# Reviewing a minibinder against a Vulcanisaeta GINS protein

The target is a GINS subunit domain-containing protein from the archaeon Vulcanisaeta; the sequence used may be a single domain of it.

Target sequence: MSQLISDVLRRLMEFTKLEVSTEDIQKPPFESYAQLVQELNSKLSMSGNVLDKELVESTMSMVKETIAILVRKRIEKIMRYYQASKEVPQDALLPEERRFLMPLLELRIAETPRSEVQGLAIVSFKRGFPVLYSVRLVTIGPFSQFDIAVIPRSDAEELLRRGVIDIIR

The starting design is a helical minibinder of 87 residues: DREEREEARLSLFSEIFSDFFGDEGNEFLARIFSRSKDVEEFFENLEEIMEERLERALDDGDDPEAKFSYRFVLHFIRNLIRIIRRR

The site is mostly helical. One stretch of the target presents L9, M13 and T16, with the basic R10 and K17 alongside. Another presents L55, S58, T59, M62, T66 and I69. At one end lie the target's N-terminus, the loop residues L51 and D52, and nearby E54. The binder meets this surface with helices 1 and 4.

All structures and effects on binding described here come from computational prediction, so they are plausible estimates rather than measurements. Each variant makes one substitution in the working design, the best so far, and is compared with it. Substitutions always refer to binder positions.

## 1. R9Y

R9Y, in helix 1, is predicted to be deleterious. The binder's R9 forms a salt bridge with target D52, whereas the tyrosine variant cannot be placed reliably on the target. Tyrosine is uncharged and has a rigid ring, so losing the charge pair is a likely cause. The starting design remains the working design.

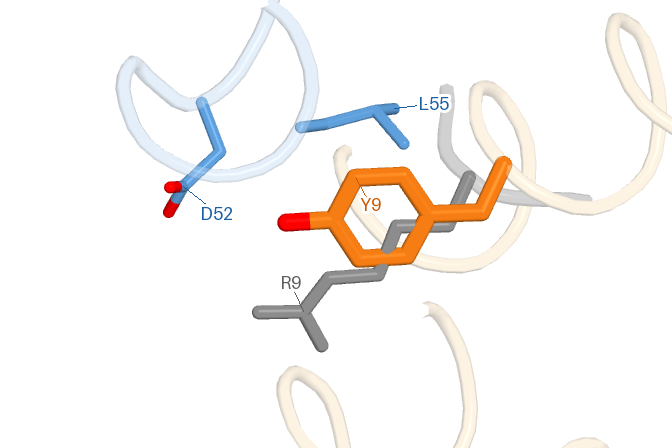
R9Y near target D52 and L55, with the old side chain in gray, the new one in orange and target residues in blue. Throughout, dashed lines are the polar contacts of just the one model drawn; the text counts only contacts that most of the models share.

## 2. A8E

With A8E, also in helix 1, predicted affinity falls. The alanine only grazes target V50 and L51, and the glutamate version has no dependable binding geometry. A longer, charged side chain may sit poorly against these nonpolar residues, especially with the acidic target D52 next to them. Alanine stays.

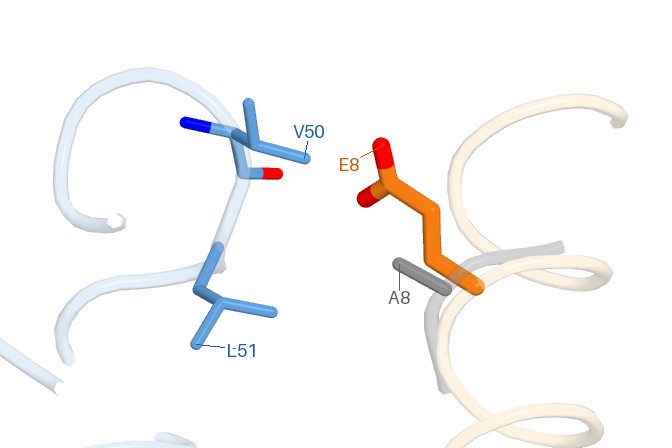
A8E beside target V50 and L51.

## 3. D19I

D19I, further along helix 1, is expected to enhance affinity greatly. The aspartate rests against target R10 without forming a salt bridge. Isoleucine keeps that contact and extends it to target L9 and M13, which suggests that this position faces a hydrophobic patch better served by a hydrocarbon side chain.

Elsewhere, binder L12 gains contact with target L51 and binder F76 with target T59, while binder N79 loses its hydrogen bond to target S58. The variant becomes the working design.

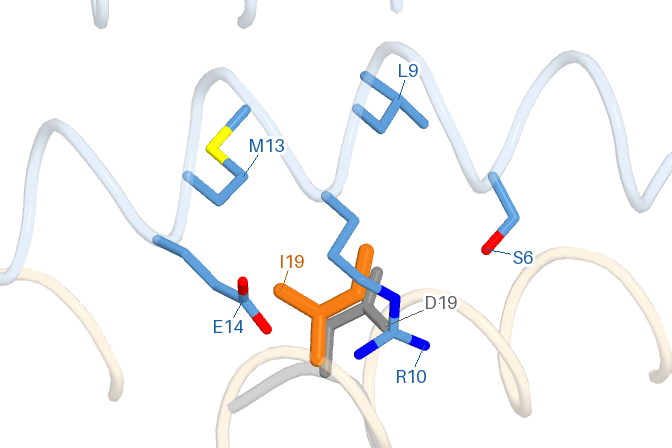
D19I among target S6, L9, R10, M13 and E14.

## 4. E65A

E65A, in helix 4, is predicted to be beneficial. The glutamate both lies against target K17 and forms a salt bridge with it; alanine retains only the close contact. At the far end of the interface, binder A8 settles against target L51, and binder L12 and E15 reach target M1.

An exposed salt bridge often yields little once the cost of shedding water is paid, and alanine favors helix formation. Either could contribute, though the local contacts alone do not explain the gain. The working design now carries D19I and E65A.

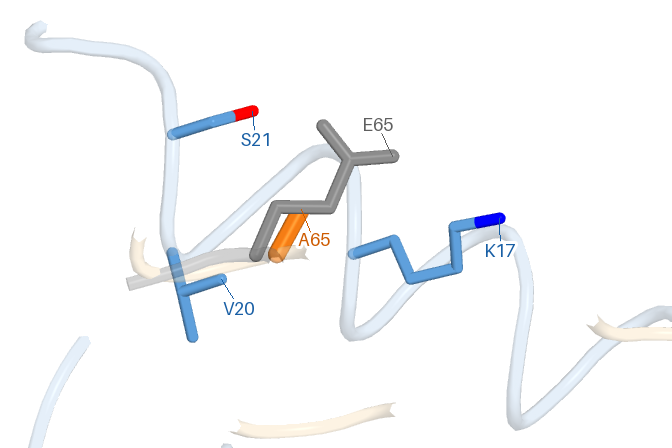
E65A near target K17, V20 and S21.

## 5. L12R

The L12R variant is expected to be a much weaker binder. In helix 1, the leucine nestles among target M1, L51 and L55, and replacing it leaves the modelled complex uncertain. Arginine probably forces a bulky charged group into a nonpolar pocket that cannot compensate for its lost hydration. Leucine is retained.

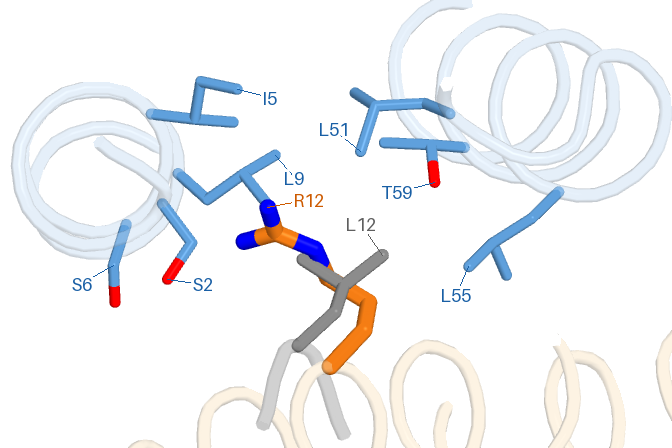
L12R with surrounding target residues, including L9, L51 and L55.

## 6. S18N

S18N, in helix 1, is predicted to be neutral. Serine and asparagine each just brush target R10, so this appears to be a peripheral position where either small polar residue will do. Binder L12 loses contact with target M1 at no evident cost. The working design is unchanged.

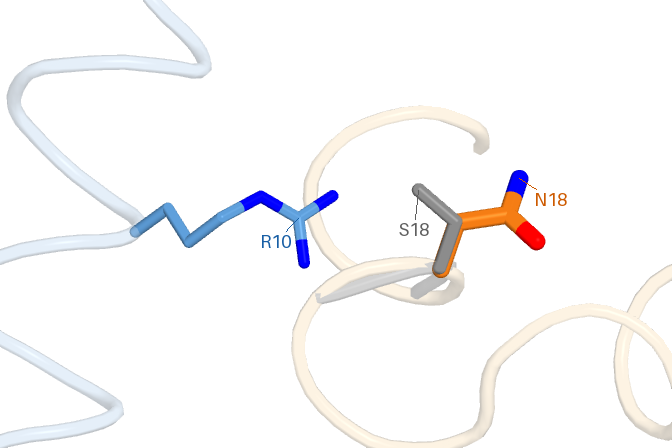
S18N next to target R10.

## 7. I83L

I83L, near the end of helix 4, is expected to reduce affinity. Isoleucine touches target D52, E54 and L55, while leucine holds E54 and L55 but misses D52. Binder R82 also loses a salt bridge with target E54, although binder N79 regains its hydrogen bond to target S58.

The two side chains are isomers, which points to shape: branching close to the backbone may suit this corner better. Isoleucine stays.

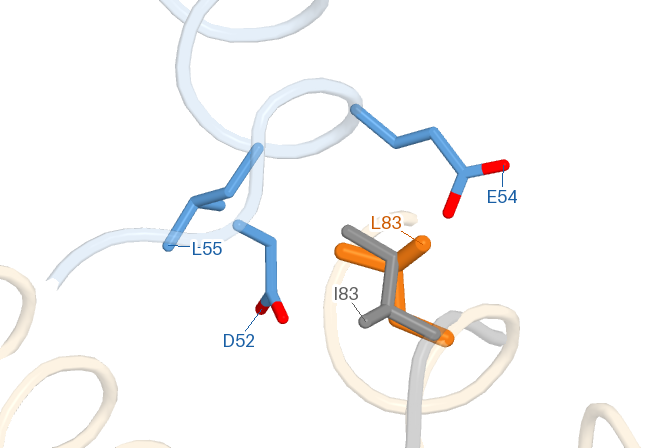
I83L against target D52, E54 and L55.

## 8. N79D

Predicted affinity falls with N79D in helix 4. The asparagine lies against target S58; aspartate does the same and adds a hydrogen bond to it, while binder L12 loses target M1. These changes do not readily explain the result. The new negative charge may be costly to partly bury on a helix that already carries target E54. The substitution is dropped.

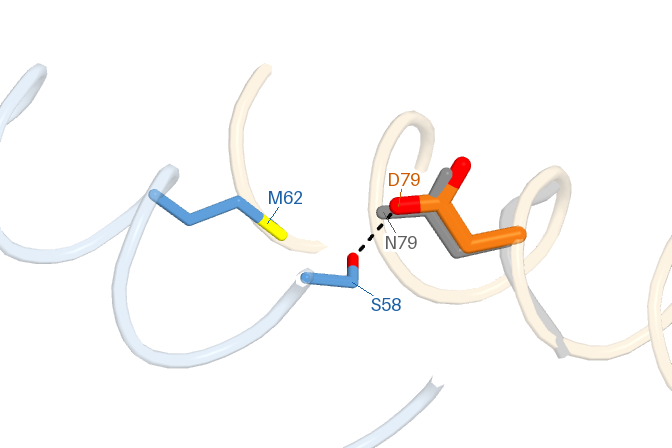
N79D near target S58 and M62.

## 9. F68V

F68V, in helix 4, is predicted to be strongly deleterious. The phenylalanine bridges both stretches of the site, contacting target M13, T16, K17, T66 and I69. Valine makes only glancing contact with target T16, V20 and I69, so it seems too short to fill the space.

The effect spreads: binder A8, E15 and F76 lose target L51, M1 and T59, respectively. A new hydrogen bond from binder E15 to target S6 does not compensate, and F68 is kept.

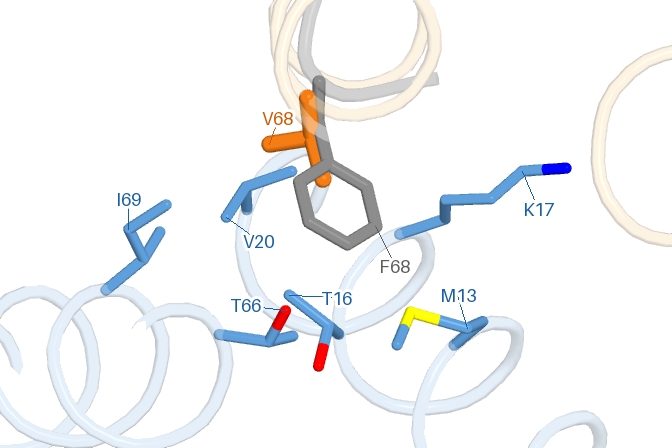
F68V among target M13, T16, K17, V20, T66 and I69.

## 10. E15F

E15F, in helix 1, leaves predicted affinity about the same. The glutamate contacts target M1 and S6, and phenylalanine contacts S6 and L9. The ring trades one nonpolar neighbor for another, apparently without enough burial at this edge to matter. The working design keeps E15.

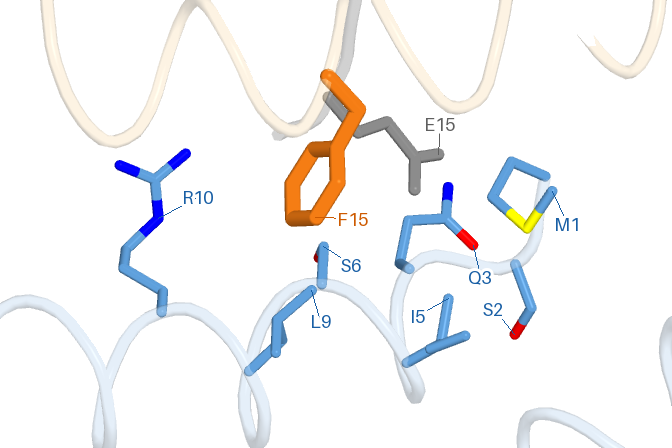
E15F beside the target's N-terminal region, including M1, S6 and L9.

## 11. F72L

With F72L, in helix 4, predicted affinity falls sharply. The phenylalanine spans target M13 and M62. Leucine keeps M62 and picks up target E65 and T66, but no longer reaches M13. Binder F76 gains target S58, while in helix 1, R5 loses its salt bridge with target D52 and A8 loses target V50 and L51.

Methionine fits well against aromatic rings, and a ring that ties the two target helices together seems to matter more than hydrophobicity alone. F72 is retained.

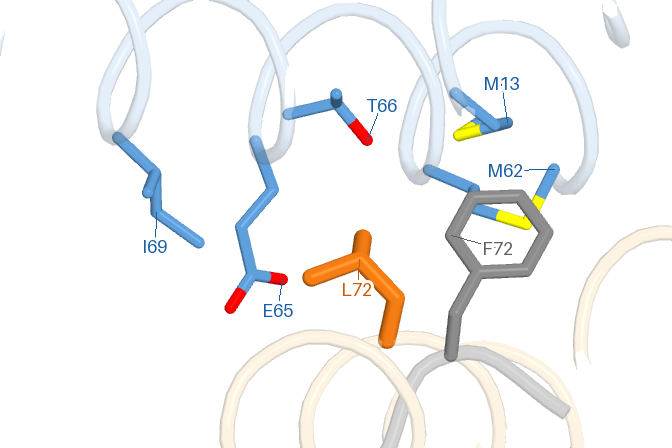
F72L with target M13, M62, E65, T66 and I69.

## 12. R82N

R82N, in helix 4, is expected to have little effect on affinity. The arginine forms a salt bridge with target E54, whereas asparagine makes no lasting contact with the target. Binder E15 also loses target M1. This charge pair appears dispensable, so its loss is unlikely to explain the I83L result by itself. The working design stays as it is.

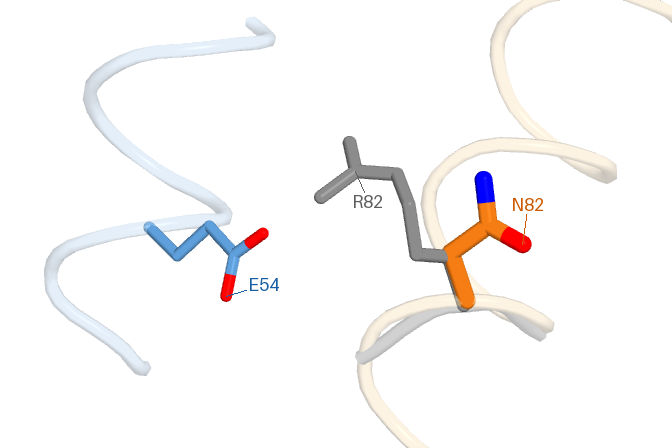
R82N near target E54.

## 13. I83V

The I83V variant is expected to bind about as well as the working design. Valine keeps the isoleucine's contacts with target D52 and E54 but gives up L55. Binder R5 loses its salt bridge with target D52, and binder L12 loses target L51 and L55, with surprisingly little consequence.

Valine and isoleucine both branch at the beta carbon and both touch D52, unlike leucine. That supports a preference for shape over size here. I83 is kept.

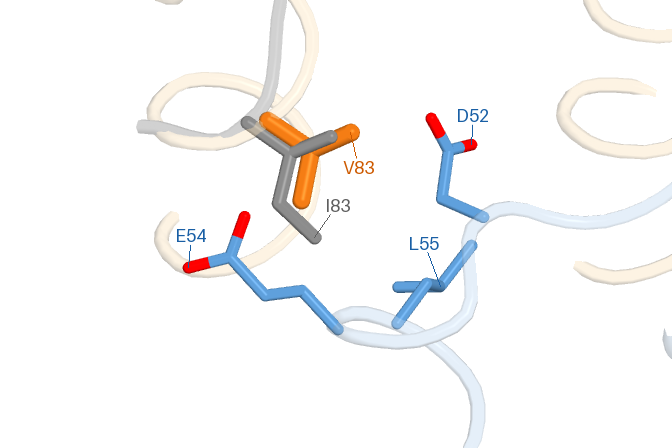
I83V against target D52, E54 and L55.

## 14. F68Q

F68Q is expected to reduce affinity severely. In place of the ring's broad contact with target M13, T16, K17, T66 and I69, the glutamine variant yields no trustworthy docked arrangement. Glutamine is longer than valine but polar and flexible. Together, the two variants suggest that this pocket needs both bulk and a nonpolar surface, and phenylalanine stays.

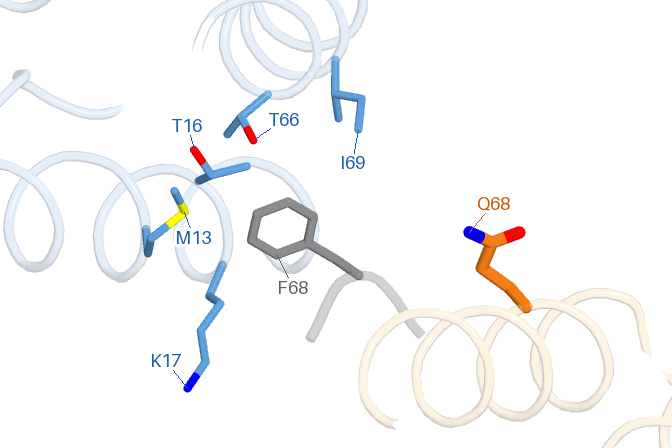
F68Q laid onto the earlier design's pose, with target M13, T16, K17, T66 and I69.

## 15. R9V

R9V is predicted to be deleterious. Valine exchanges the salt bridge with target D52 for nonpolar contact with target L55. Binder R5 gains a salt bridge with target E54, but binder A8 loses target V50 and L51, and binder L12 also loses L51.

Both tyrosine and valine remove the positive charge at position 9, so its pairing with D52 plausibly helps hold helix 1 against the target loop. Arginine is retained.

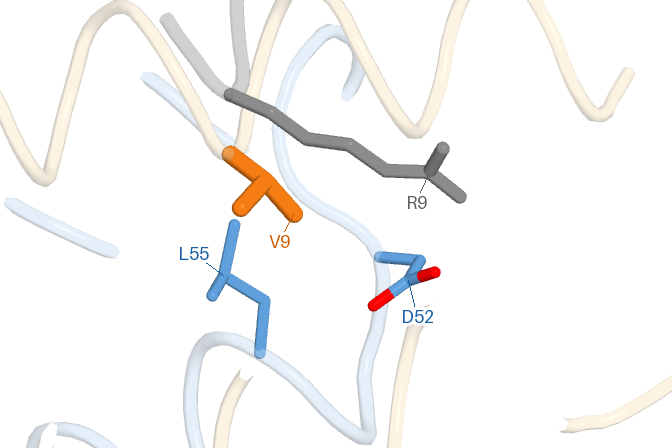
R9V near target D52 and L55.

## 16. E15R

Predicted affinity is essentially unchanged by E15R. Where glutamate touches target M1 and S6, arginine lies along S2, Q3 and S6. Binder A8 loses target L51, and binder L12 loses target M1. Acidic, aromatic and basic residues all fare similarly at position 15, as would be expected of an exposed rim. The substitution is not carried forward.

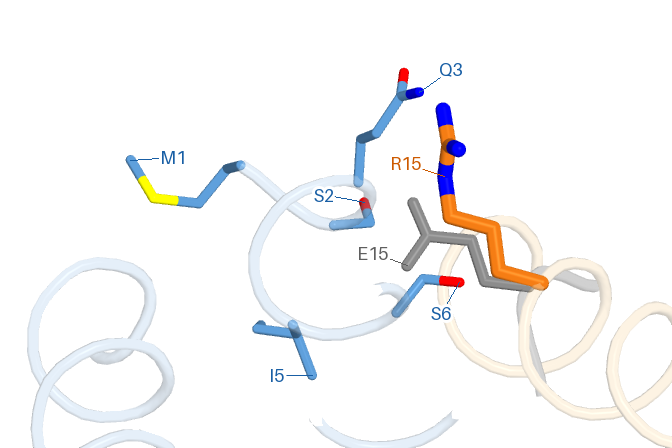
E15R beside target M1, S2, Q3, I5 and S6.

## 17. F76R

F76R, in helix 4, is expected to give a far weaker binder. The phenylalanine covers target L55, T59 and M62, and with arginine the binder's placement becomes unreliable. As with L12R, the likely problem is a charge introduced into the nonpolar center of the interface. F76 stays.

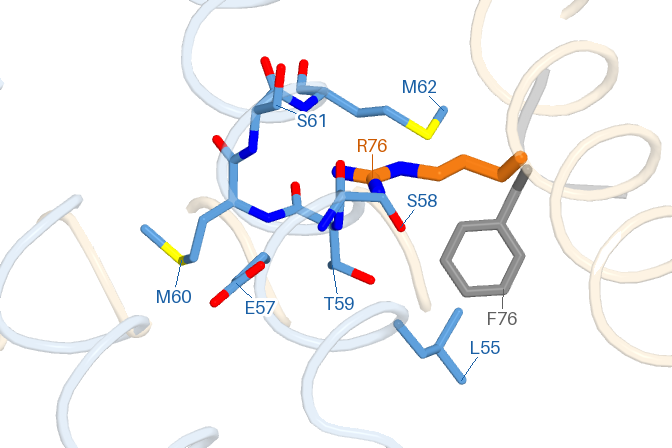
F76R laid onto the earlier design's pose, with target residues including L55, S58, T59 and M62.

## 18. F20M

F20M, in helix 1, is predicted to be neutral. Phenylalanine leans on target M13 and K17; methionine keeps M13 and forms a backbone hydrogen bond with K17. Binder I19 adds its own backbone hydrogen bond to K17 and a contact with target S6, while binder R5 loses its salt bridge with target D52. A flexible hydrophobic side chain seems an adequate stand-in for this ring. The working design keeps F20.

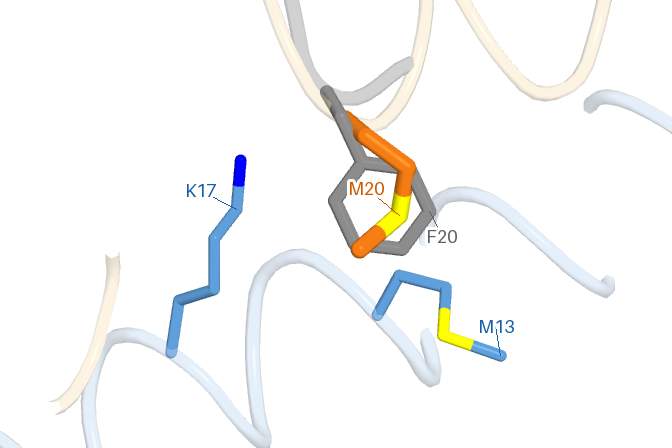
F20M next to target M13 and K17.

## The final design and what the target favors

The best design combines D19I and E65A. It is expected to be a much stronger binder than the starting design, and its interface is modelled with confidence.

Final sequence: DREEREEARLSLFSEIFSIFFGDEGNEFLARIFSRSKDVEEFFENLEEIMEERLERALDDGDDPAAKFSYRFVLHFIRNLIRIIRRR

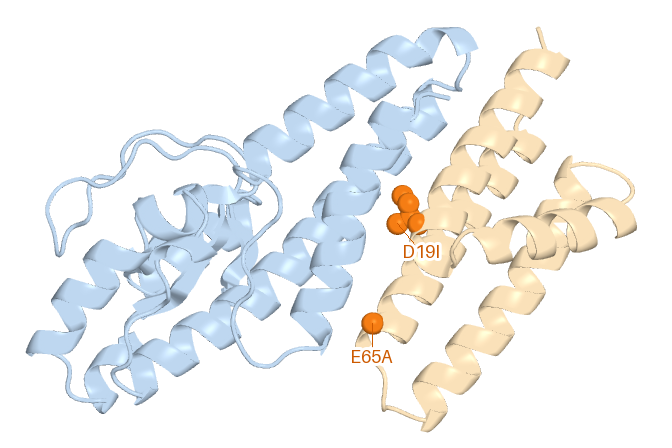
The final complex, with the target in pale blue, the binder in pale orange and the side chains that differ from the start as orange spheres.

The predictions favor a continuous hydrophobic core. On binder helix 4, that means F68 between target M13, T16, K17, T66 and I69, F72 across M13 and M62, and F76 over L55, T59 and M62. On helix 1, it means L12 among target M1, L51 and L55, and isoleucine rather than aspartate at position 19, facing L9, R10 and M13. Binder I16 and L80 also contact target L9 and L55, respectively, but are untested.

Around that core, the predictions favor arginine at binder position 9 for target D52, alanine over glutamate at 8 and 65, asparagine over aspartate at 79, and a beta-branched residue at 83. Positions 15, 18 and 82 tolerate the changes tried, and position 20 accepts methionine. An added hydrogen bond or salt bridge is no guarantee of higher predicted affinity. Above all, avoid shrinking the rings at 68 and 72 or putting polar or charged side chains at 12, 68 and 76.